# Tuning a minibinder against a Companilactobacillus surface layer protein

The target is a surface layer protein A domain-containing protein from Companilactobacillus, possibly a single domain of it.

Target sequence: MKKVLAPLFMSLMLVLVTNVETVNASSKTYEGEQTICISASSKSDSNKYRVYKLKKKKMFKTSKFVKLHNESEINFWKASQVTIKGQQWWKIGKNRYLKDTRVEVVNTDRMKELGQELPTYEN

Starting binder sequence: SARVAARRAIRHLRILLIIAGPAPERLREKAQAAIEALREMLRRPSFTREDVRRNPAVRAAREELEKYKRFAPDDPKLQELIEAILRNL

Backbone model:
């Protein structure tokens, strides 16, 4: 998929047309390094999110978790999206992956517009 | 406790405001107003979950979240985020 800065005069129609593609996709794809955060489950108050490792093209649970937040502050990561056997994952370090399930891609420009501090990234 | 729920609500409202897909202007405005109201409540010595539910800014945000949940595209992440917010309001 080619990432092209859309001309302003075509963005209206192409945005509507590309929304058809979301009909068949449960997730969107992102290229390059992104800023991410993790939302809580609607059914649990857990502050932990499981870290996975990749071995021979399969994902395995590790005994490690990251925290969604510290005190009242949302945690952020630099991450790159990868597709493994048709599923989306987020690489946050050397052989450290998060399931896409509750990972949200952050618009850092909007954070700035809203007067929020820029992210401090977790490891 | 009401404090824990308010902090969770603020975090999830902030996530909603900053995710890559833009929320509608009206929802963003109500979400921001709700964040400010919850922050003011957190400065008090005490408050209850009922105080939160009765707050006009919180009620307005809840109404807009419920509308958006019904009319937004089928998006499991977005639905989960909205439910997480509503659970804590």
């Amino acid at each position: 998929m080619k990432k092209v800065l859309a001309p302003l005069f075509m963005s209206l129609m192409l945005v509507l047309v590309t929304n058809v593609e979301t009909v068949n996709a449960s997730s969107k794809t992102y290229e390059g390094e992104q800023t991410i955060c993790i939302s809580a489950s609607s059914k649990s108050d857990s502050n932990k999110y499981r870290v996975y490792k990749l071995k021979k093209k399969k994902m395995f649970k590790t005994s490690k978790f990251v925290k969604l937040h510290n005190e009242s502050e949302i945690n952020f990561w630099k991450a790159s999206q990868v597709t493994i056997k048709g599923q989306q994952w987020w690489k946050i370090g050397k052989n450290r992956y998060l399931k896409d399930t509750r990972v949200e891609v952050v618009n850092t420009d909007r954070m700035k517009e809203l007067g929020q501090e820029l992210p401090t990234y977790e490891n | 406790s009401a404090r824990v729920a308010a902090r969770r609500a603020i975090r999830h409202l902030r996530i909603l405001l900053i995710i890559a897909g833009p929320a509608p202007e009206r929802l963003r405005e109500k979400a921001q107003a709700a964040i400010e109201a919850l922050r003011e409540m957190l400065r008090r010595p005490s408050f209850t979950r009922e105080d939160v539910r009765r707050n006009p800014a919180v009620r307005a945000a809840r109404e807009e979240l419920e509308k958006y949940k019904r009319f937004a595209p089928d998006d499991p992440k977005l639905q989960e985020l909205i439910e997480a917010i509503l659970r804590n309001l």

All structures and binding effects described here come from computation, not from measurement.

## Step 1: I19F

Would the I19F variant bind the target more weakly than the starting design, or more strongly?

Result: Far more weakly, the prediction says. In the binder's loop after helix 1, I19 rests against target E104 and makes a backbone hydrogen bond to target R110. The variant cannot be placed reliably on the target, so no contacts explain the drop. The starting design remains the running best.

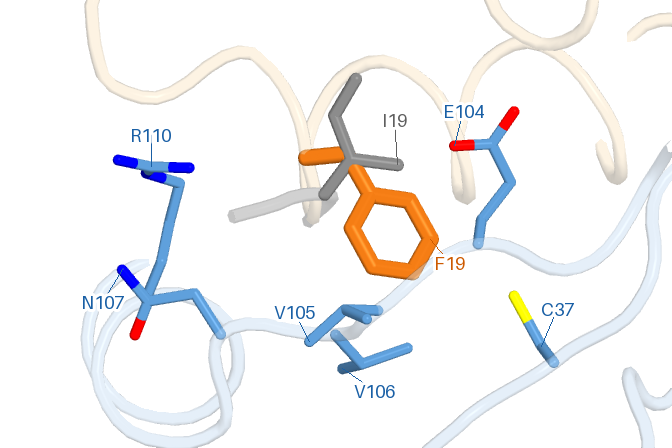
I19F overlaid on the earlier pose near target E104 and R110, with the old side chain gray, the new one orange and target residues blue. Each close-up shows one of several predicted models, with close polar atoms joined by dashes; the text follows the consensus of the predictions, so the two can differ.

## Step 2: L17P

Is L17P affinity-enhancing, affinity-reducing or affinity-neutral?

Result: Strongly affinity-reducing, as modelled. Proline keeps leucine's contact with target L114 and adds a backbone hydrogen bond to target R110, but binder R14 loses its hold on target I74 and Q116. Lacking an amide hydrogen, proline may distort the end of helix 1.

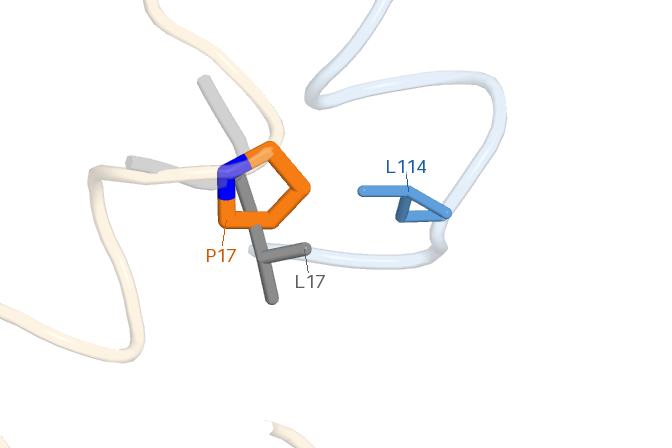
L17P beside target L114.

## Step 3: I18P/K77G

Does I18P/K77G show enhanced affinity over the running best?

Result: No, predicted affinity is greatly diminished. Binder I18, in helix 1, sits against the target's hydrophobic F76, V106 and M111, while binder K77, in helix 5, forms a salt bridge with target D100. No dependable binding arrangement emerges for the variant. Proline and glycine both tend to weaken helices, so either could be responsible.

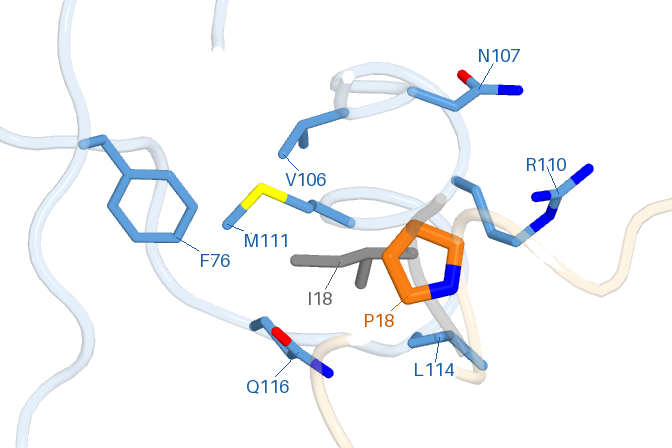
I18P overlaid on the earlier pose near target F76, V106 and M111.

## Step 4: A20D

Which label fits A20D: beneficial, detrimental or neutral?

Result: Beneficial for predicted binding. This binder loop residue keeps its packing and backbone hydrogen bond with target V105, and aspartate adds a hydrogen bond to target Y30. A carboxylate can accept a bond from tyrosine's hydroxyl where a methyl group cannot, which plausibly outweighs binder H12 losing its bond to target A40. A20D is carried forward.

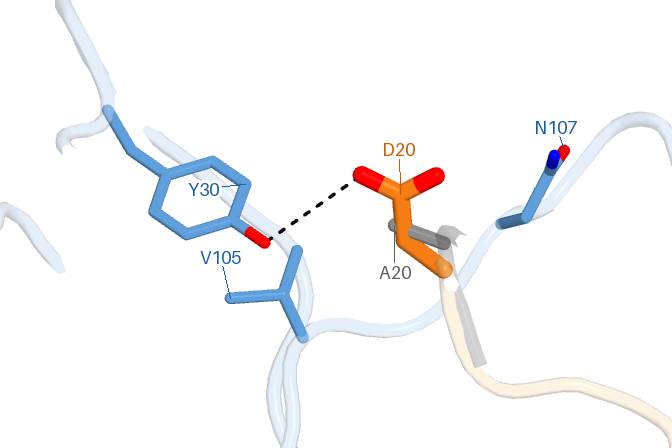
A20D with target Y30, V105 and N107.

## Step 5: D20Y/K77R

Does D20Y/K77R gain or lose affinity compared with the running best?

Result: It is predicted to lose affinity. Tyrosine gives up binder D20's bonds to target Y30 and V105 and finds no lasting partner. Arginine trades lysine's bonds to target D100 and V103 for a salt bridge with target E104, and the binder shifts. Two anchors change together, so the blame cannot be divided.

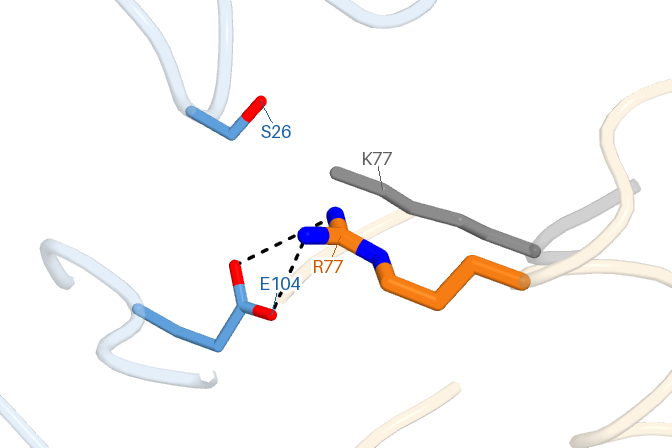
K77R near target S26 and E104, with the old binder overlaid on the new pose.

## Step 6: I15K

Would I15K bind more weakly than the running best, or more strongly?

Result: More weakly, by prediction. Like isoleucine, lysine at this helix 1 position touches target C37 and I74, and it adds a hydrogen bond to the backbone of target I38. That bond probably fails to repay the cost of bringing a charge among nonpolar side chains.

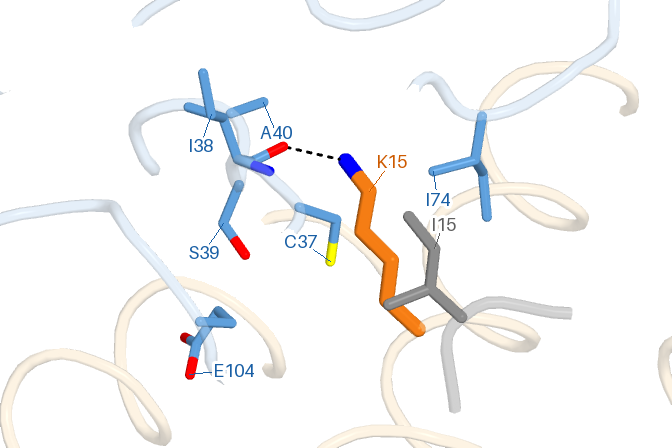
I15K among target C37, I38 and I74.

## Step 7: H12N/K30R

Is H12N/K30R affinity-enhancing, affinity-reducing or affinity-neutral?

Result: Affinity-neutral in the model, and not kept. In helix 1, asparagine retains histidine's contact with target A40, bonds to its backbone and reaches target S39. Binder R11 lets go of target H69, perhaps offsetting those gains. Position 30, in helix 2, has no lasting target contact with either side chain.

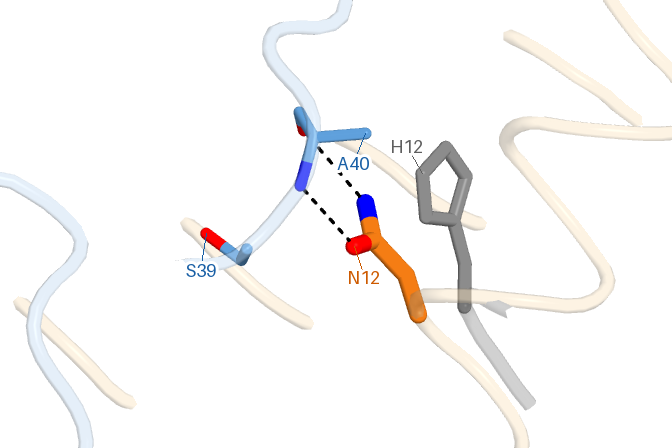
H12N beside target S39 and A40.

## Step 8: I19F

With D20 now present, does I19F show enhanced affinity over the running best?

Result: Yes, predicted affinity is enhanced. Phenylalanine keeps isoleucine's contacts with target E104 and R110. The gains lie elsewhere: binder H12 engages target S39 and the A40 backbone, and binder R14 pairs with target E73. The same mutation fares badly in step 1, so neighbouring D20 may hold the loop in a way that accommodates the ring. The running best becomes I19F/A20D.

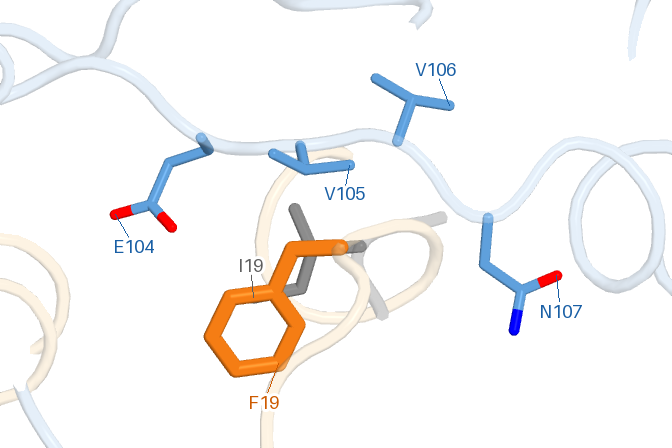
I19F alongside target E104, V105, V106 and N107.

## Step 9: F71R

Which label fits F71R: beneficial, detrimental or neutral?

Result: Neutral, as computed, and not kept. Neither side chain at this helix 4 position settles against the target, which probably explains why so large a chemical change matters little. Binder K77 loses its bond to the target D100 backbone at no evident cost.

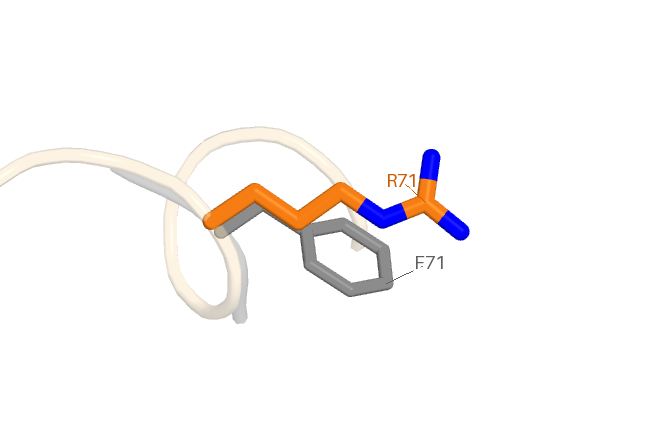
F71R, with no target residue near enough to draw.

## Step 10: I15Y

Does I15Y gain or lose affinity compared with the running best?

Result: It loses a great deal of predicted affinity. Tyrosine keeps isoleucine's contacts with target C37 and S39, leaves E104, reaches I74 and bonds to the I38 backbone. Meanwhile binder H12 loses its S39 contact and A40 bond on the target. The larger, more polar side chain may keep helix 1 from seating properly.

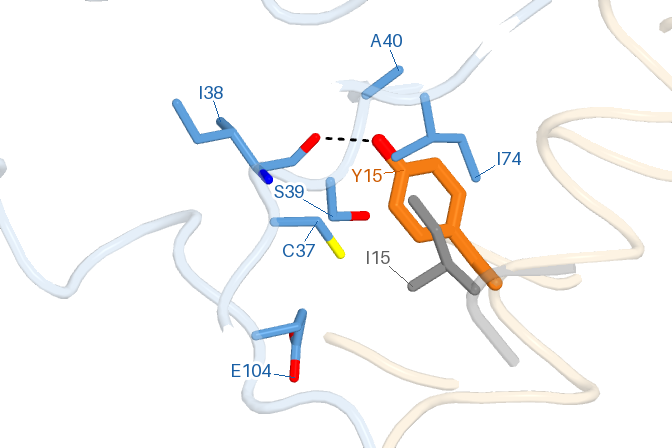
I15Y among target C37, I38, S39 and I74.

## Step 11: A84E

Would A84E bind more weakly than the running best, or more strongly?

Result: Probably neither; predicted binding is roughly equal. Alanine in helix 5 only grazes the target's A40–S42 loop, whereas the longer glutamate lies against S42. It gains no salt bridge, and binder E80 loses a hydrogen bond to target S41, so the changes may cancel. A84 stays.

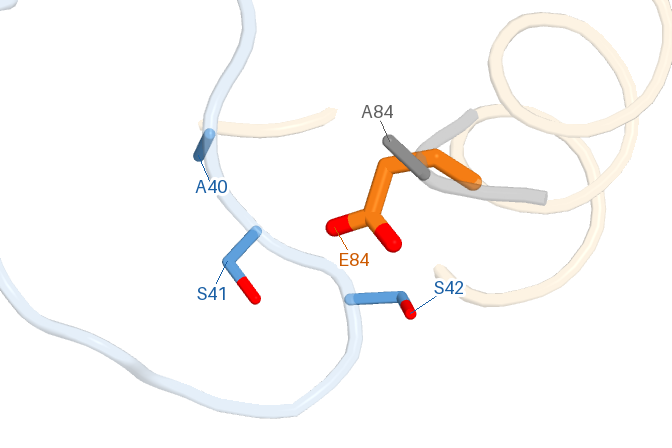
A84E facing target A40, S41 and S42.

## Step 12: E80Q

Is E80Q affinity-enhancing, affinity-reducing or affinity-neutral?

Result: Affinity-neutral, by prediction. Glutamine in helix 5 still lies against target S41, S42 and R102, but exchanges glutamate's hydrogen bonds to the serines for one to the target T101 backbone. A negative charge therefore seems dispensable here. E80 stays.

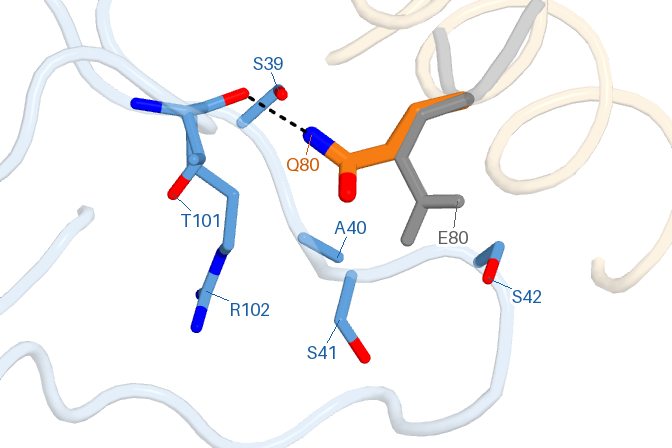
E80Q with target S41, S42, T101 and R102.

## Step 13: I15R/G21D

Does I15R/G21D show enhanced affinity over the running best?

Result: No, modelled affinity is sharply diminished. Arginine bonds to the target I38 backbone and touches I74, but abandons isoleucine's packing against target C37, S39 and E104. In the binder loop, glycine skims target R110, while aspartate finds no stable partner. Steps 6 and 10 cast suspicion on I15R, though G21D may contribute.

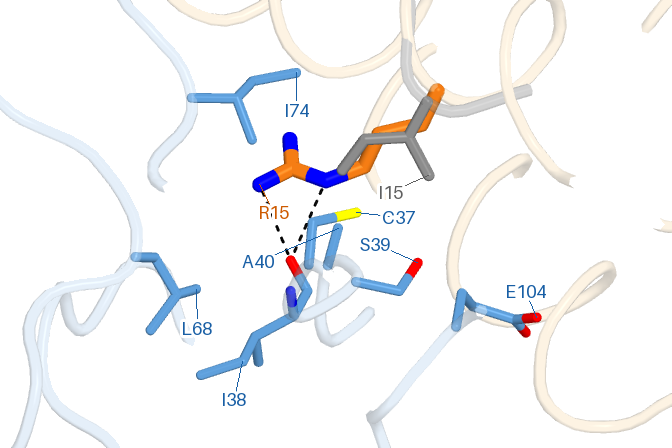
I15R near target C37, I38, S39 and I74.

## Step 14: R28Y/L81K

Which label fits R28Y/L81K: beneficial, detrimental or neutral?

Result: Highly detrimental to predicted binding. In helix 2, tyrosine removes a positive charge beside target R110 and adds contact with target L114. In helix 5, lysine forms a salt bridge with target E104, which leucine only brushes. These favorable-looking changes do not explain the drop. Binder R8 losing its salt bridge to target D45 may matter, but neither mutation is tested alone.

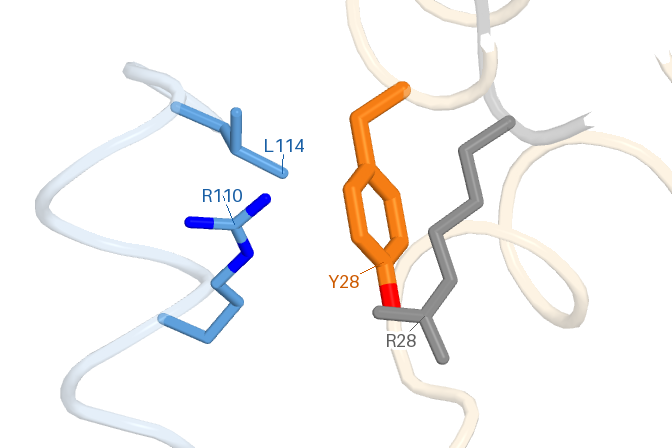
R28Y beside target R110 and L114.

## Step 15: K77I/A84E

Does K77I/A84E gain or lose affinity compared with the running best?

Result: It loses affinity heavily in the model. Isoleucine cannot reproduce lysine's salt bridge to target D100 or its bonds to the D100 and V103 backbone, and merely grazes target E104. The binder shifts, with its E84 hardly reaching target S42. Since A84E alone is neutral, K77I is the likely cause.

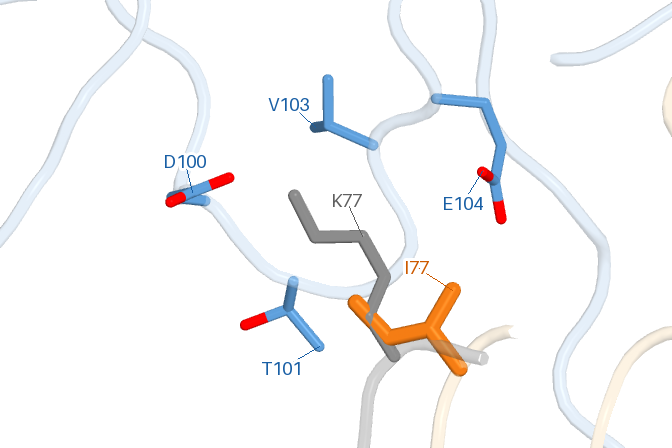
K77I near target D100, T101, V103 and E104.

## Step 16: K77F

Would K77F bind more weakly than the running best, or more strongly?

Result: Much more weakly, as computed. Phenylalanine leans on target S39 and E104, but lysine's salt bridge and hydrogen bonds are gone. This acidic site, lined with backbone carbonyls, appears to need a positive hydrogen-bond donor more than nonpolar bulk.

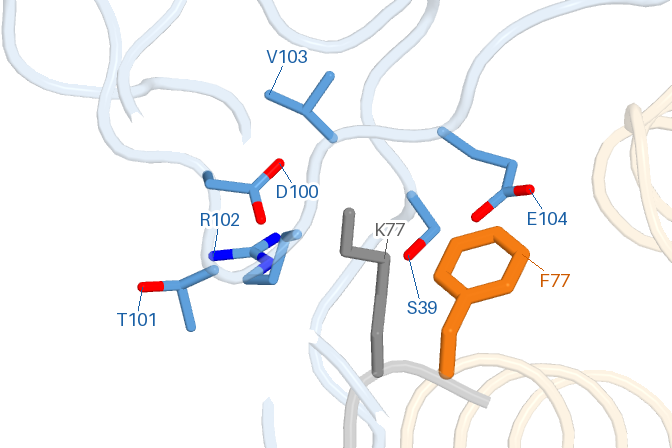
K77F with target S39, D100, V103 and E104.

## Step 17: L17T

Is L17T affinity-enhancing, affinity-reducing or affinity-neutral?

Result: Affinity-neutral in the prediction, and not kept. The shorter threonine only skims target L114, and binder F19 loses its bond to target R110, while binder E25 gains a salt bridge there. Leucine's packing seems replaceable, which supports a backbone explanation for proline's effect in step 2.

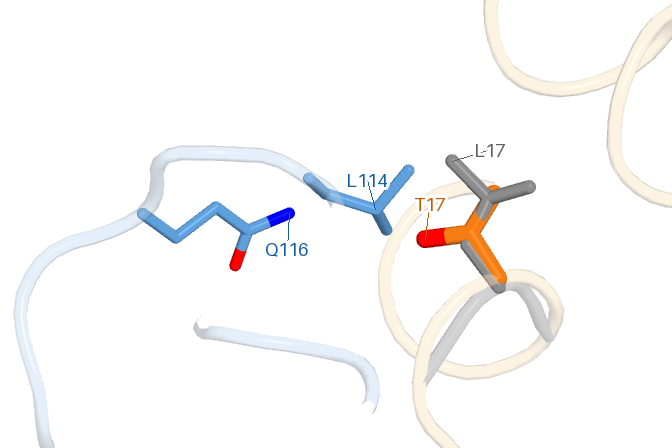
L17T beside target L114 and Q116.

## Step 18: G21R/A84H

Does G21R/A84H show enhanced affinity over the running best?

Result: Yes, computed affinity is enhanced. Two binder positions that scarcely reach the target now engage it. Arginine in the loop forms a salt bridge with target E104, while histidine in helix 5 fits against target A40 and S42 and bonds to the A40 backbone. Either or both may supply the gain, and both are carried forward.

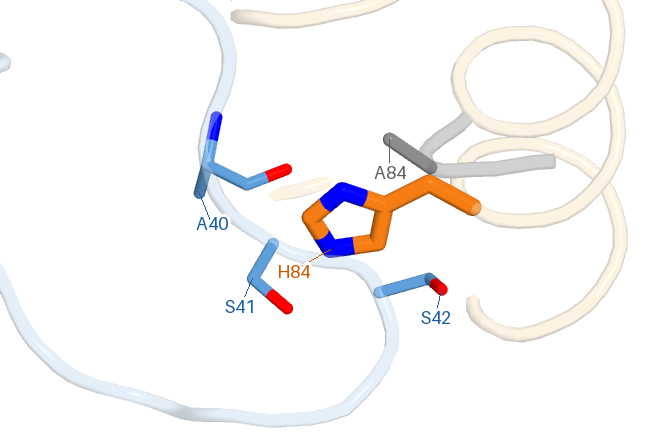
A84H facing target A40, S41 and S42.

## Step 19: I18L/L81T

Which label fits I18L/L81T: beneficial, detrimental or neutral?

Result: Strongly detrimental, as predicted. Leucine keeps isoleucine's contacts with target F76, V106, M111 and N107, and binder position 81 still makes only glancing contact. Elsewhere, binder R21 loses its salt bridge to target E104, and binder K77 its contact with target R102. These losses only partly explain so large a drop, and neither mutation can be singled out.

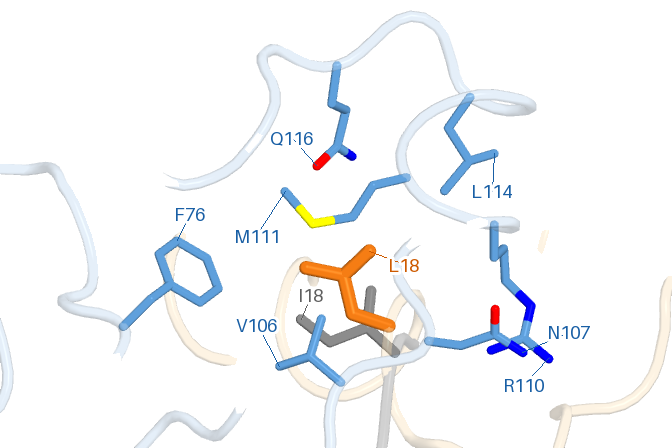
I18L among target F76, V106, N107 and M111.

## What this target wants from a binder

The best design overall is I19F/A20D/G21R/A84H, predicted to bind far better than the start.

Final binder sequence: SARVAARRAIRHLRILLIFDRPAPERLREKAQAAIEALREMLRRPSFTREDVRRNPAVRAAREELEKYKRFAPDDPKLQELIEHILRNL

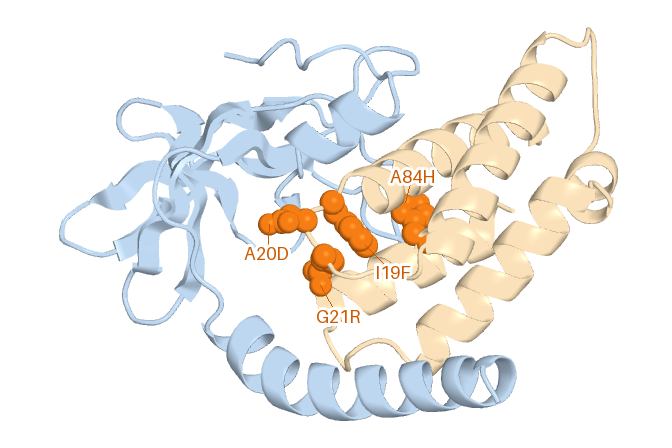
The final complex, with the target pale blue, the binder pale orange and side chains that differ from the start as orange spheres.

On binder helix 1, the predictions favor isoleucine at 15, against target C37 and S39, and at 18, against target F76, V106 and M111, although 18 changes only in paired mutations. Around them, binder R8, R11, H12 and R14 make polar bonds to target D45, H69, A40 and Q116, respectively.

In the binder loop, they favor a hydrogen-bond acceptor, D20, for target Y30, and an aromatic F19 once D20 is present. A positive R21 for target E104 is favored jointly with H84 for target A40. On helix 5, they favor lysine at 77 for target D100 and the nearby backbone. Binder positions 71 and 80 tolerate the substitutions tried, and 17 tolerates threonine.

The predictions argue against proline in helix 1, charged or aromatic residues at 15, and nonpolar residues at 77. They also disfavor both pairs that alter binder L81. A new bond at the mutated position often comes with losses elsewhere, so each mutation is best judged across the whole interface and alongside its neighbours.